Side-chain mutations in a minibinder against a DUF7793 protein

The target was a DUF7793 domain-containing protein from Saprospira.

Target sequence: MAKEIQTEVGYLLQLGPNIAKEVYLVPEVKDIDMVKGHVQKGQEIFGAGGYCLSDIRKLKSISREVREYLKGHSTVIAAAILVNSGLSMMVGNLFIDISRPPYLARVFRKESAALKWLEEQGGILYSE

Starting minibinder sequence: MSFFLGILFYLSLGYYLSKNPNAIPIYKTFLDILDSSDDDDDNEVELMRKVFQEEYDDLLKEQ

Predicted complex (target, then binder):
Amino acid sequence: MAKEIQTEVGYLLQLGPNIAKEVYLVPEVKDIDMVKGHVQKGQEIFGAGGYCLSDIRKLKSISREVREYLKGHSTVIAAAILVNSGLSMMVGNLFIDISRPPYLARVFRKESAALKWLEEQGGILYSE
Amino acid sequence: MSFFLGILFYLSLGYYLSKNPNAIPIYKTFLDILDSSDDDDDNEVELMRKVFQEEYDDLLKEQ
């Protein structure tokens, strides 16, 4: 059974040996102090490289300072992002397609679809 | 080295787009789409608009 690891901004859940779910429960991440524990605990789960399911559906804002900090402190093989609306999914996926990042990324409305996609990219989910 | 948070990848896409010689008009197009798309409050649309606006403004400063 996966256990929730509480952080200052939400929680982390280890879904497999190389997949984590992160959930943001605050509407705004204002400064680096809010996110350092979240990042550190995520690092403890994987070290280097992995697959991430990121639930940002409650998040309205993330400061430039935090975005710059996060750029310097993580790598993933693939990220699946959960959003609420079809518009957000379409715009997000179009932006990813045009940006051509060096990692795999895709936006989903359904967690089950996101997890299936992560498995297709190499993620391994725990059996129940 | 570290676990990479998915939100970081989503929000860092602007860095890779900034290498594109057409980045400024591309960002402008995305901002126009987000501004014209609906009247409903949508957390993800608000998040994207704020991030894209900041990246767009940064690119204009580099000119």

All structures and outcomes below were computed, with each verdict resting on a predicted interface and none on an experiment.

1. L11M left predicted binding essentially unchanged, and the starting design remained the running best. In the binder's first helix, methionine lay against target Ile62 and Arg67 just as leucine had, suggesting that either flexible hydrophobic side chain suited the site.

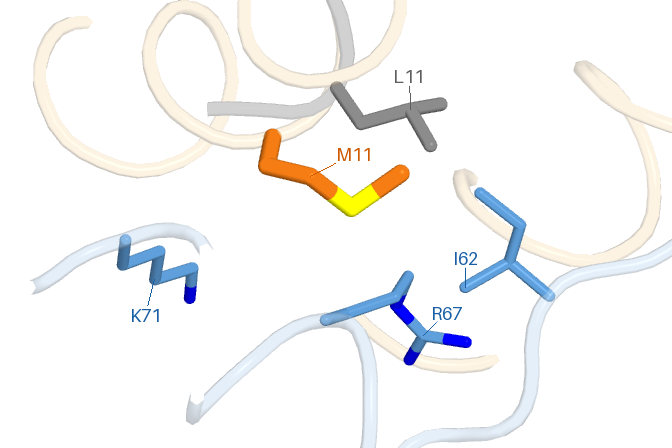
L11M beside target Ile62, Arg67 and Lys71, with the old side chain in gray, the new one in orange and target residues in blue. Here and below, any dashes link polar atoms that lie close in one sampled model; the discussion ignores those that don't recur across predictions.

2. F9Y/N43Y made no appreciable difference to predicted binding and was not kept. Binder Tyr9 still touched target Tyr103 but lost the backbone hydrogen bond to it and the packing against Thr75, Val76 and Ala79. In the third helix, binder Tyr43 added packing against target Arg57 and Leu59, so gains and losses may have cancelled.

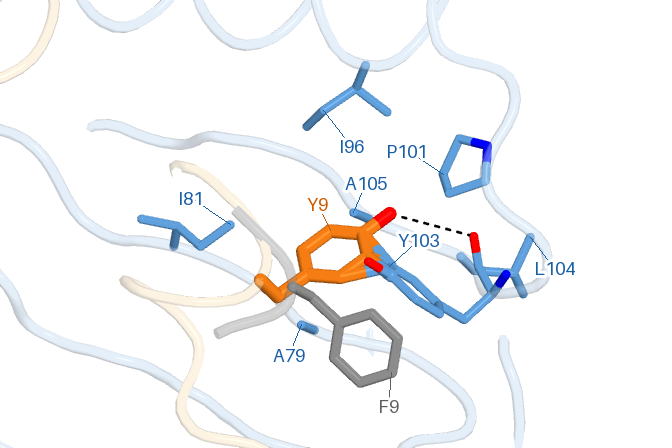
F9Y among target residues including Ala79, Ile81, Ile96 and Tyr103.

3. Y10F strengthened predicted binding and became the running best. The first-helix tyrosine had rested against target Ile56, Ile81, Gly92 and Val107, whereas phenylalanine made no consistent contact in this model, so the contacts did not explain the gain. One possibility is that removing the hydroxyl avoided the cost of burying a polar group in hydrophobic surroundings.

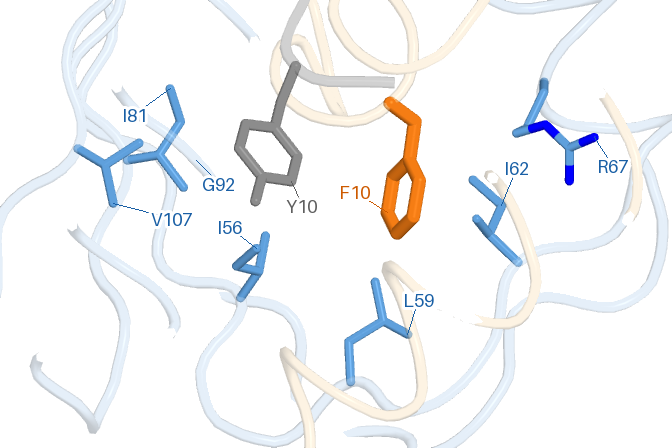
Y10F with target residues including Ile56, Ile81, Gly92 and Val107.

4. With S2P/F9H/F52L, predicted binding stayed level, and the mutant was set aside. Proline in the binder's N-terminal loop lost a backbone hydrogen bond to target Gln43, while binder His9 exchanged contact with target Ile81 for Val76, Ala79 and Tyr103. Binder Leu52 still met target Phe95, suggesting that this contact did not require an aromatic partner.

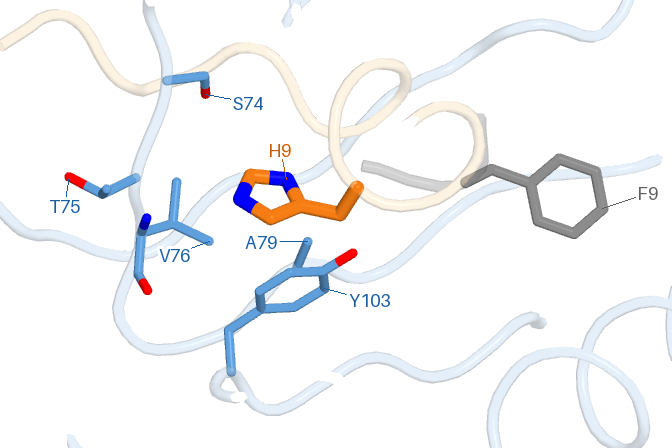
F9H near target Val76, Ala79 and Tyr103, with the old binder superimposed on the new pose.

5. Predicted binding was far weaker for L5K/L8V/L34Q, which was rejected. Binder Leu5 and Leu8 had made little contact, while Leu34, in the second helix, had covered target Val91. The mutant could not be placed reliably on the target. Replacing leucines with charged or polar residues, or putting a β-branched valine in a helix, may have disturbed the fold or the interface.

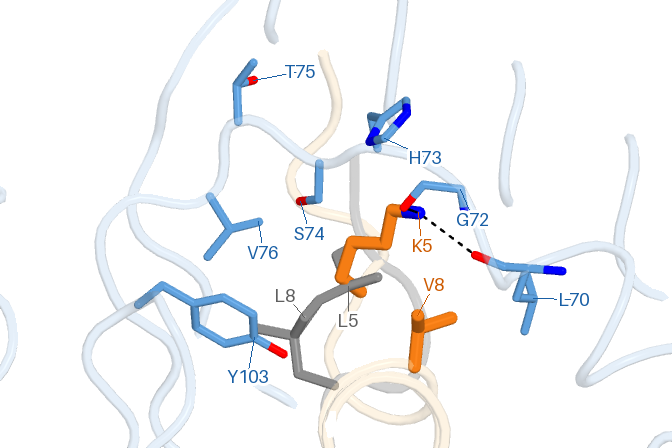
L5K and L8V with target residues including Leu70, His73, Val76 and Tyr103.

6. F4N/K50E/E55Q matched the running best in predicted binding and was not adopted. Binder Asn4 traded target Phe46 for Val76, and binder Glu50 added a hydrogen bond to the backbone of target Ile62. Neutralizing binder position 55 removed a salt bridge to target Arg67, perhaps offset by a new one between binder Glu54 and target Arg64.

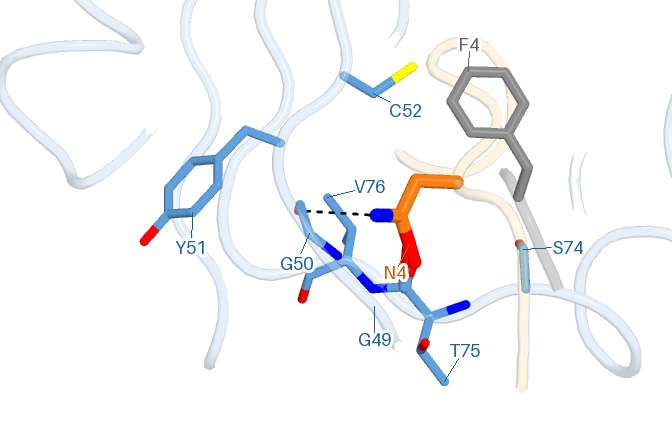
F4N beside target residues including Tyr51, Cys52 and Val76.

7. F4L had no clear effect on predicted binding, so phenylalanine stayed. Its ring had packed against target Phe46 and Cys52, whereas leucine only grazed the surface, implying that this loop contact contributed little.

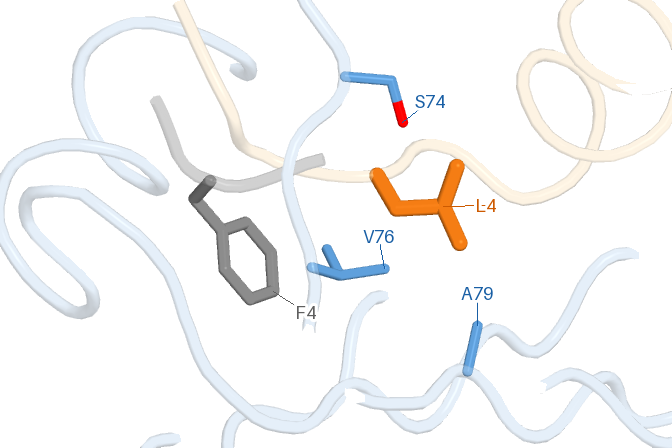
F4L near target Ser74, Val76 and Ala79, with the old binder overlaid on the new pose.

8. L8S/E44S gave stronger predicted binding, and both mutations were carried forward. Where binder Leu8 had lacked a regular partner, serine hydrogen-bonded to the backbone of target Leu70. Near the start of the third helix, binder Ser44 kept the hydrogen bonds to target Asn84 while giving up packing against Ile56 and Ser88. Either the new bond or the removal of a partly enclosed charge could have helped.

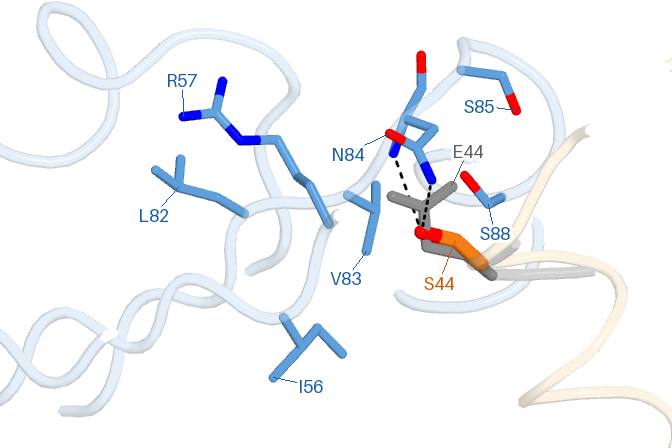
E44S among target residues including Ile56, Val83, Asn84 and Ser88.

9. F4L, repeated on the new running best, again left predicted binding about the same and was dropped. Leucine settled against target His73 and Ser74, which phenylalanine had only brushed, but the closer contact brought no evident benefit.

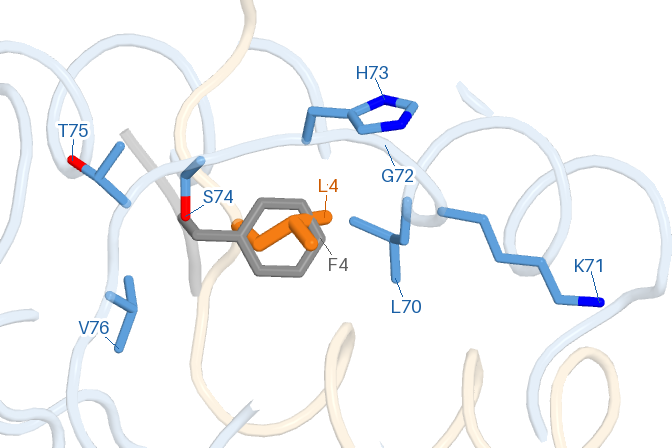
F4L alongside the target loop from Leu70 to Val76.

10. I7S/V45P/E54K greatly weakened predicted binding and was discarded. Binder Ser7 retained its backbone hydrogen bonds but lost hydrophobic packing against target Ile56 and Ile62. Binder Pro45 lost contact with target Leu87 and may have strained the third helix. Binder Lys54 gave up the salt bridge to target Arg67 and brought a positive charge near Arg64. Each change was plausibly harmful, but none was tested alone.

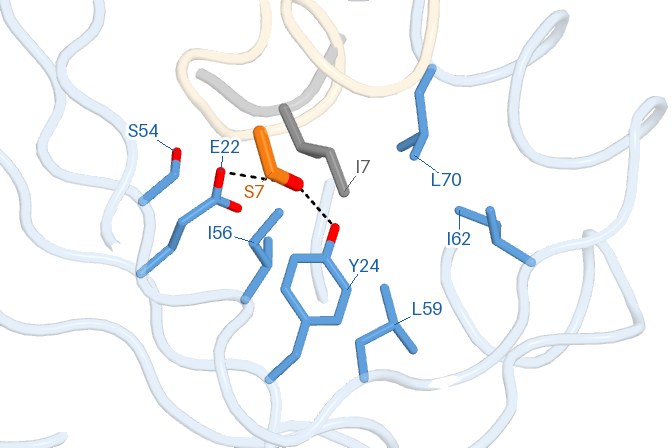
I7S with target residues including Glu22, Tyr24, Ile56 and Ile62.

11. Predicted binding grew stronger with L13A/S44N, which became the running best. In the first helix, binder Ala13 shed much of leucine's packing but still touched target Phe95 and gained a backbone hydrogen bond to Tyr103. Binder Asn44 hydrogen-bonded to the target backbone at Ile56 and Leu59 as well as Asn84. An amide can both donate and accept hydrogen bonds, which probably suited this gap between loops, although the gain belonged to the pair.

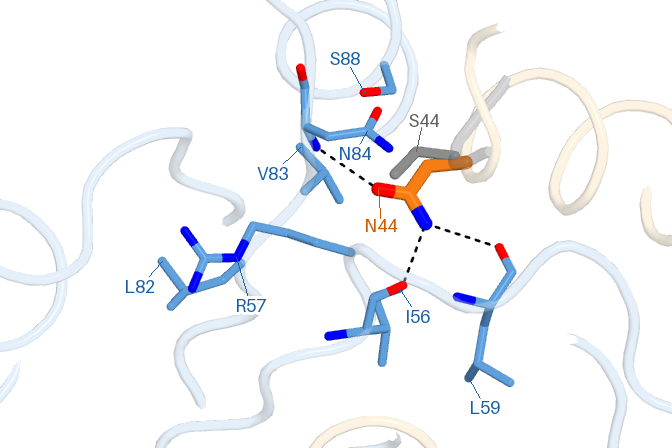
S44N amid target residues including Ile56, Leu59, Val83 and Asn84.

12. A13D/F52Y made predicted binding much weaker and was not retained. Binder Asp13 hydrogen-bonded to target Tyr103 but lost its contacts with Phe95 and Ser99, and binder Tyr52 no longer reached target Val91. Binder Phe10 also shifted away from target Phe95. A carboxylate at a site that had accommodated leucine and alanine was a likely cause, though the added hydroxyl could have contributed.

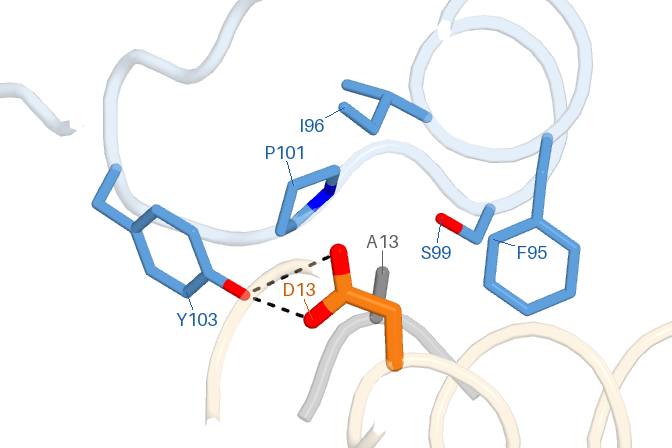
A13D beside target Phe95, Ile96, Ser99, Pro101 and Tyr103.

13. F30L/L47F/E54D was predicted to bind more strongly and replaced the running best. Binder Phe47 preserved the contacts along target Leu59 to Ile62 and extended to Ile56, while binder Asp54 formed salt bridges with target Arg64 as well as Arg67. Binder Leu30 kept target Leu94 and Phe95 but lost Ile98. Fuller packing and better charge pairing were both reasonable explanations.

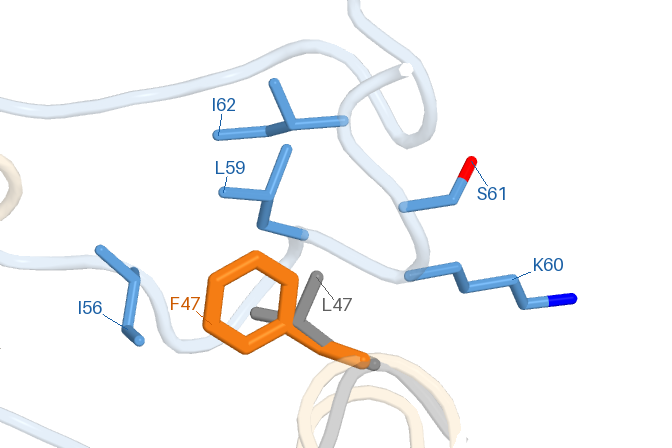
L47F against target Ile56, Leu59, Lys60, Ser61 and Ile62.

14. S2E produced no real change in predicted binding and was left out. Glutamate lost the backbone hydrogen bond to target Gln43 and only skimmed the surface, suggesting, as the earlier proline had, that this bond was dispensable.

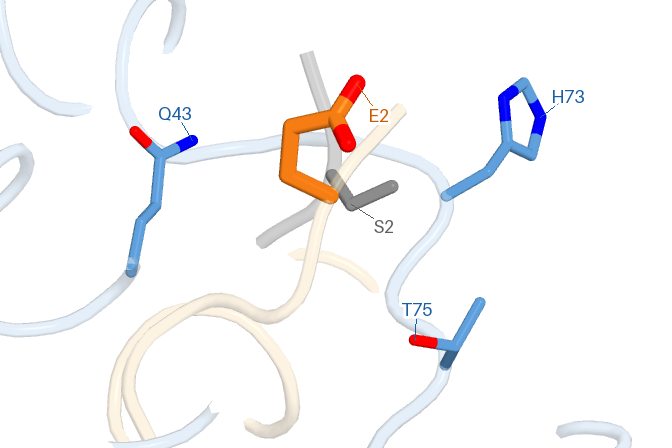
S2E near target Gln43, His73 and Thr75.

15. Predicted binding held steady with N43D/E46K/F47L, and the running best stood. Binder Asp43 lost its hydrogen bond to the backbone of target Lys58, binder Lys46 scarcely reached target Lys60, and binder Leu47 withdrew from target Ile56 and Leu59. New packing elsewhere may have compensated, but the result cautioned against crediting Phe47 alone for the earlier gain.

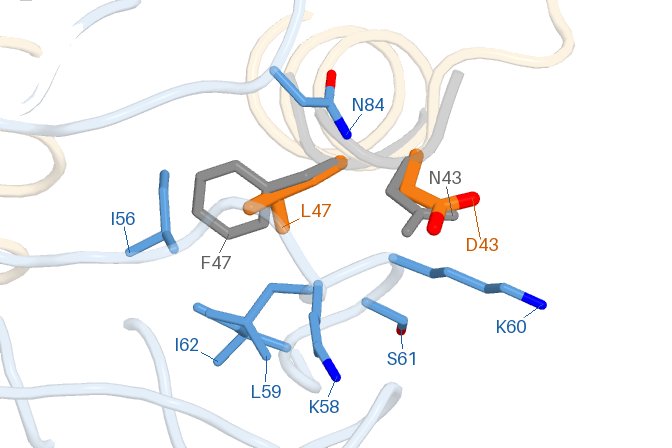
F47L and N43D with target residues including Ile56, Lys58, Leu59 and Lys60.

16. For S2L/L34Y, predicted binding was far weaker, and neither mutation was kept. Binder Leu2 lost the bond to target Gln43, a loss tolerated before. Binder Tyr34 kept target Val91 and reached Leu87, while binder Val45 lost that same leucine and binder Asn43 and Asn44 lost contacts with target Lys58 and Arg57, respectively. The bulkier ring may have displaced the start of the third helix, although its effect was not isolated.

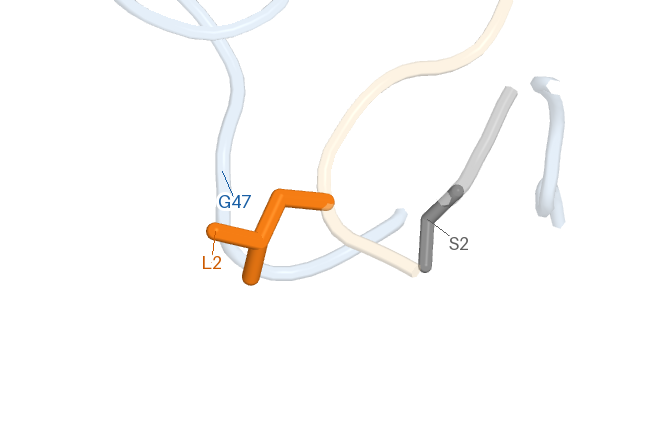
S2L near target Gly47, with the old binder superimposed on the new pose.

17. D42N was neutral for predicted binding and was not taken forward. This residue, in the loop before the binder's third helix, switched its hydrogen bond from target Ser85 to Asn84, apparently an even exchange that did not depend on charge.

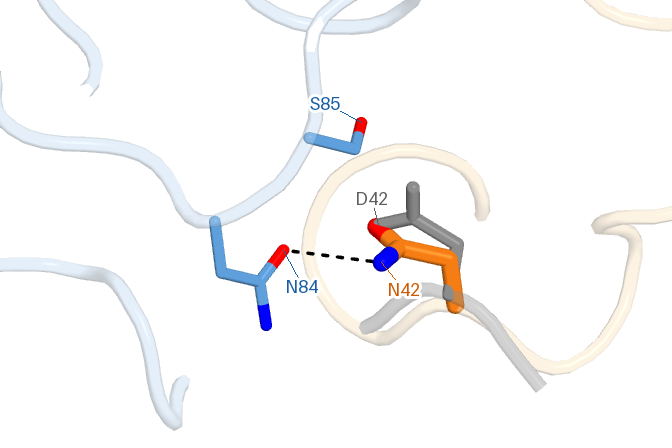
D42N beside target Asn84 and Ser85.

18. I7L/F9A/N43P yielded stronger predicted binding and was adopted. Binder Leu7 kept its backbone bonds to target Glu22 and Ser54 and its contact with Tyr24, while moving from Ile56 and Ile62 to Leu59 and Leu70. Binder Ala9 held on to target Tyr103 only, and binder Phe4 gained packing along target Gly49 to Tyr51. Binder Pro43 lost a hydrogen bond to target Lys58, but proline often suits a helix's first turn. Repacking or a steadier helix might therefore have accounted for the gain.

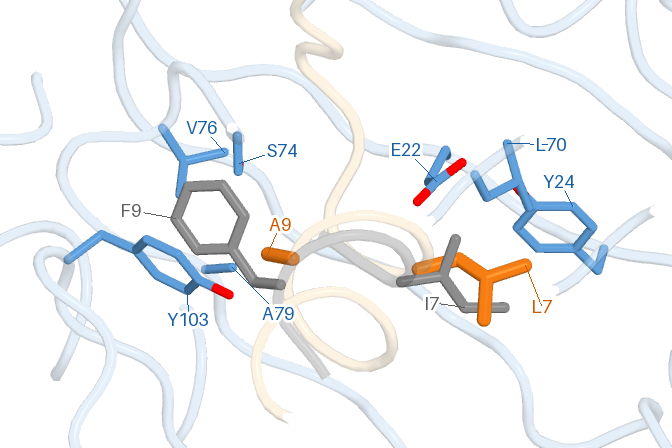
I7L and F9A with target residues including Glu22, Tyr24, Leu70 and Tyr103.

This last mutant was the best design overall, with far stronger predicted binding than the start. It carried I7L/L8S/F9A/Y10F/L13A/F30L/N43P/E44N/L47F/E54D.

Final sequence: MSFFLGLSAFLSAGYYLSKNPNAIPIYKTLLDILDSSDDDDDPNVEFMRKVFQDEYDDLLKEQ

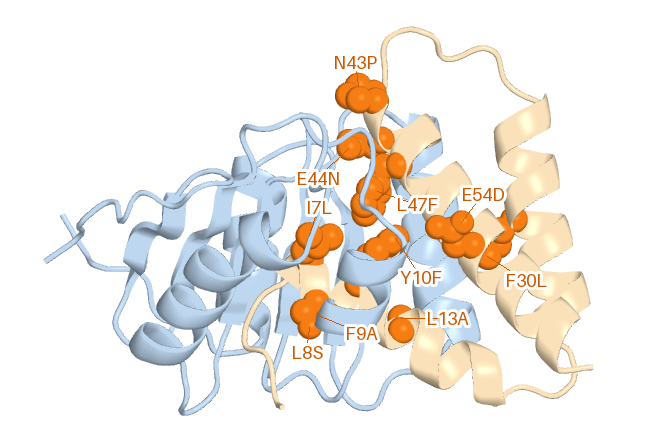
The whole final complex, with the target in pale blue, the binder in pale orange and side chains that differ from the start as orange spheres.

Taken together, the predictions favored a largely hydrophobic first helix secured by backbone hydrogen bonds. Binder Leu7 lay against target Tyr24, Leu59 and Leu70. Binder Phe10, the only gain traced to a single mutation, ended among target Ile81, Gly92, Phe95 and Ile96. Small residues suited the neighboring binder positions, with serine at 8 and alanine at 9 and 13. Nonpolar side chains at binder positions 30, 34, 48 and 52 covered the target helix bearing Val91 and Phe95.

In the binder's third helix, the favored combination was proline at 43, an amide at 44 to bridge the target's loops, a large hydrophobic residue at 47, and an acid at 54 facing target Arg64 and Arg67. Binder positions 4, 11 and 42 tolerated the substitutions tried. The changes to avoid, each implicated only in combination, were polar or charged replacements at 5, 7 and 13, glutamine or tyrosine at 34, proline at 45, and a positive charge at 54.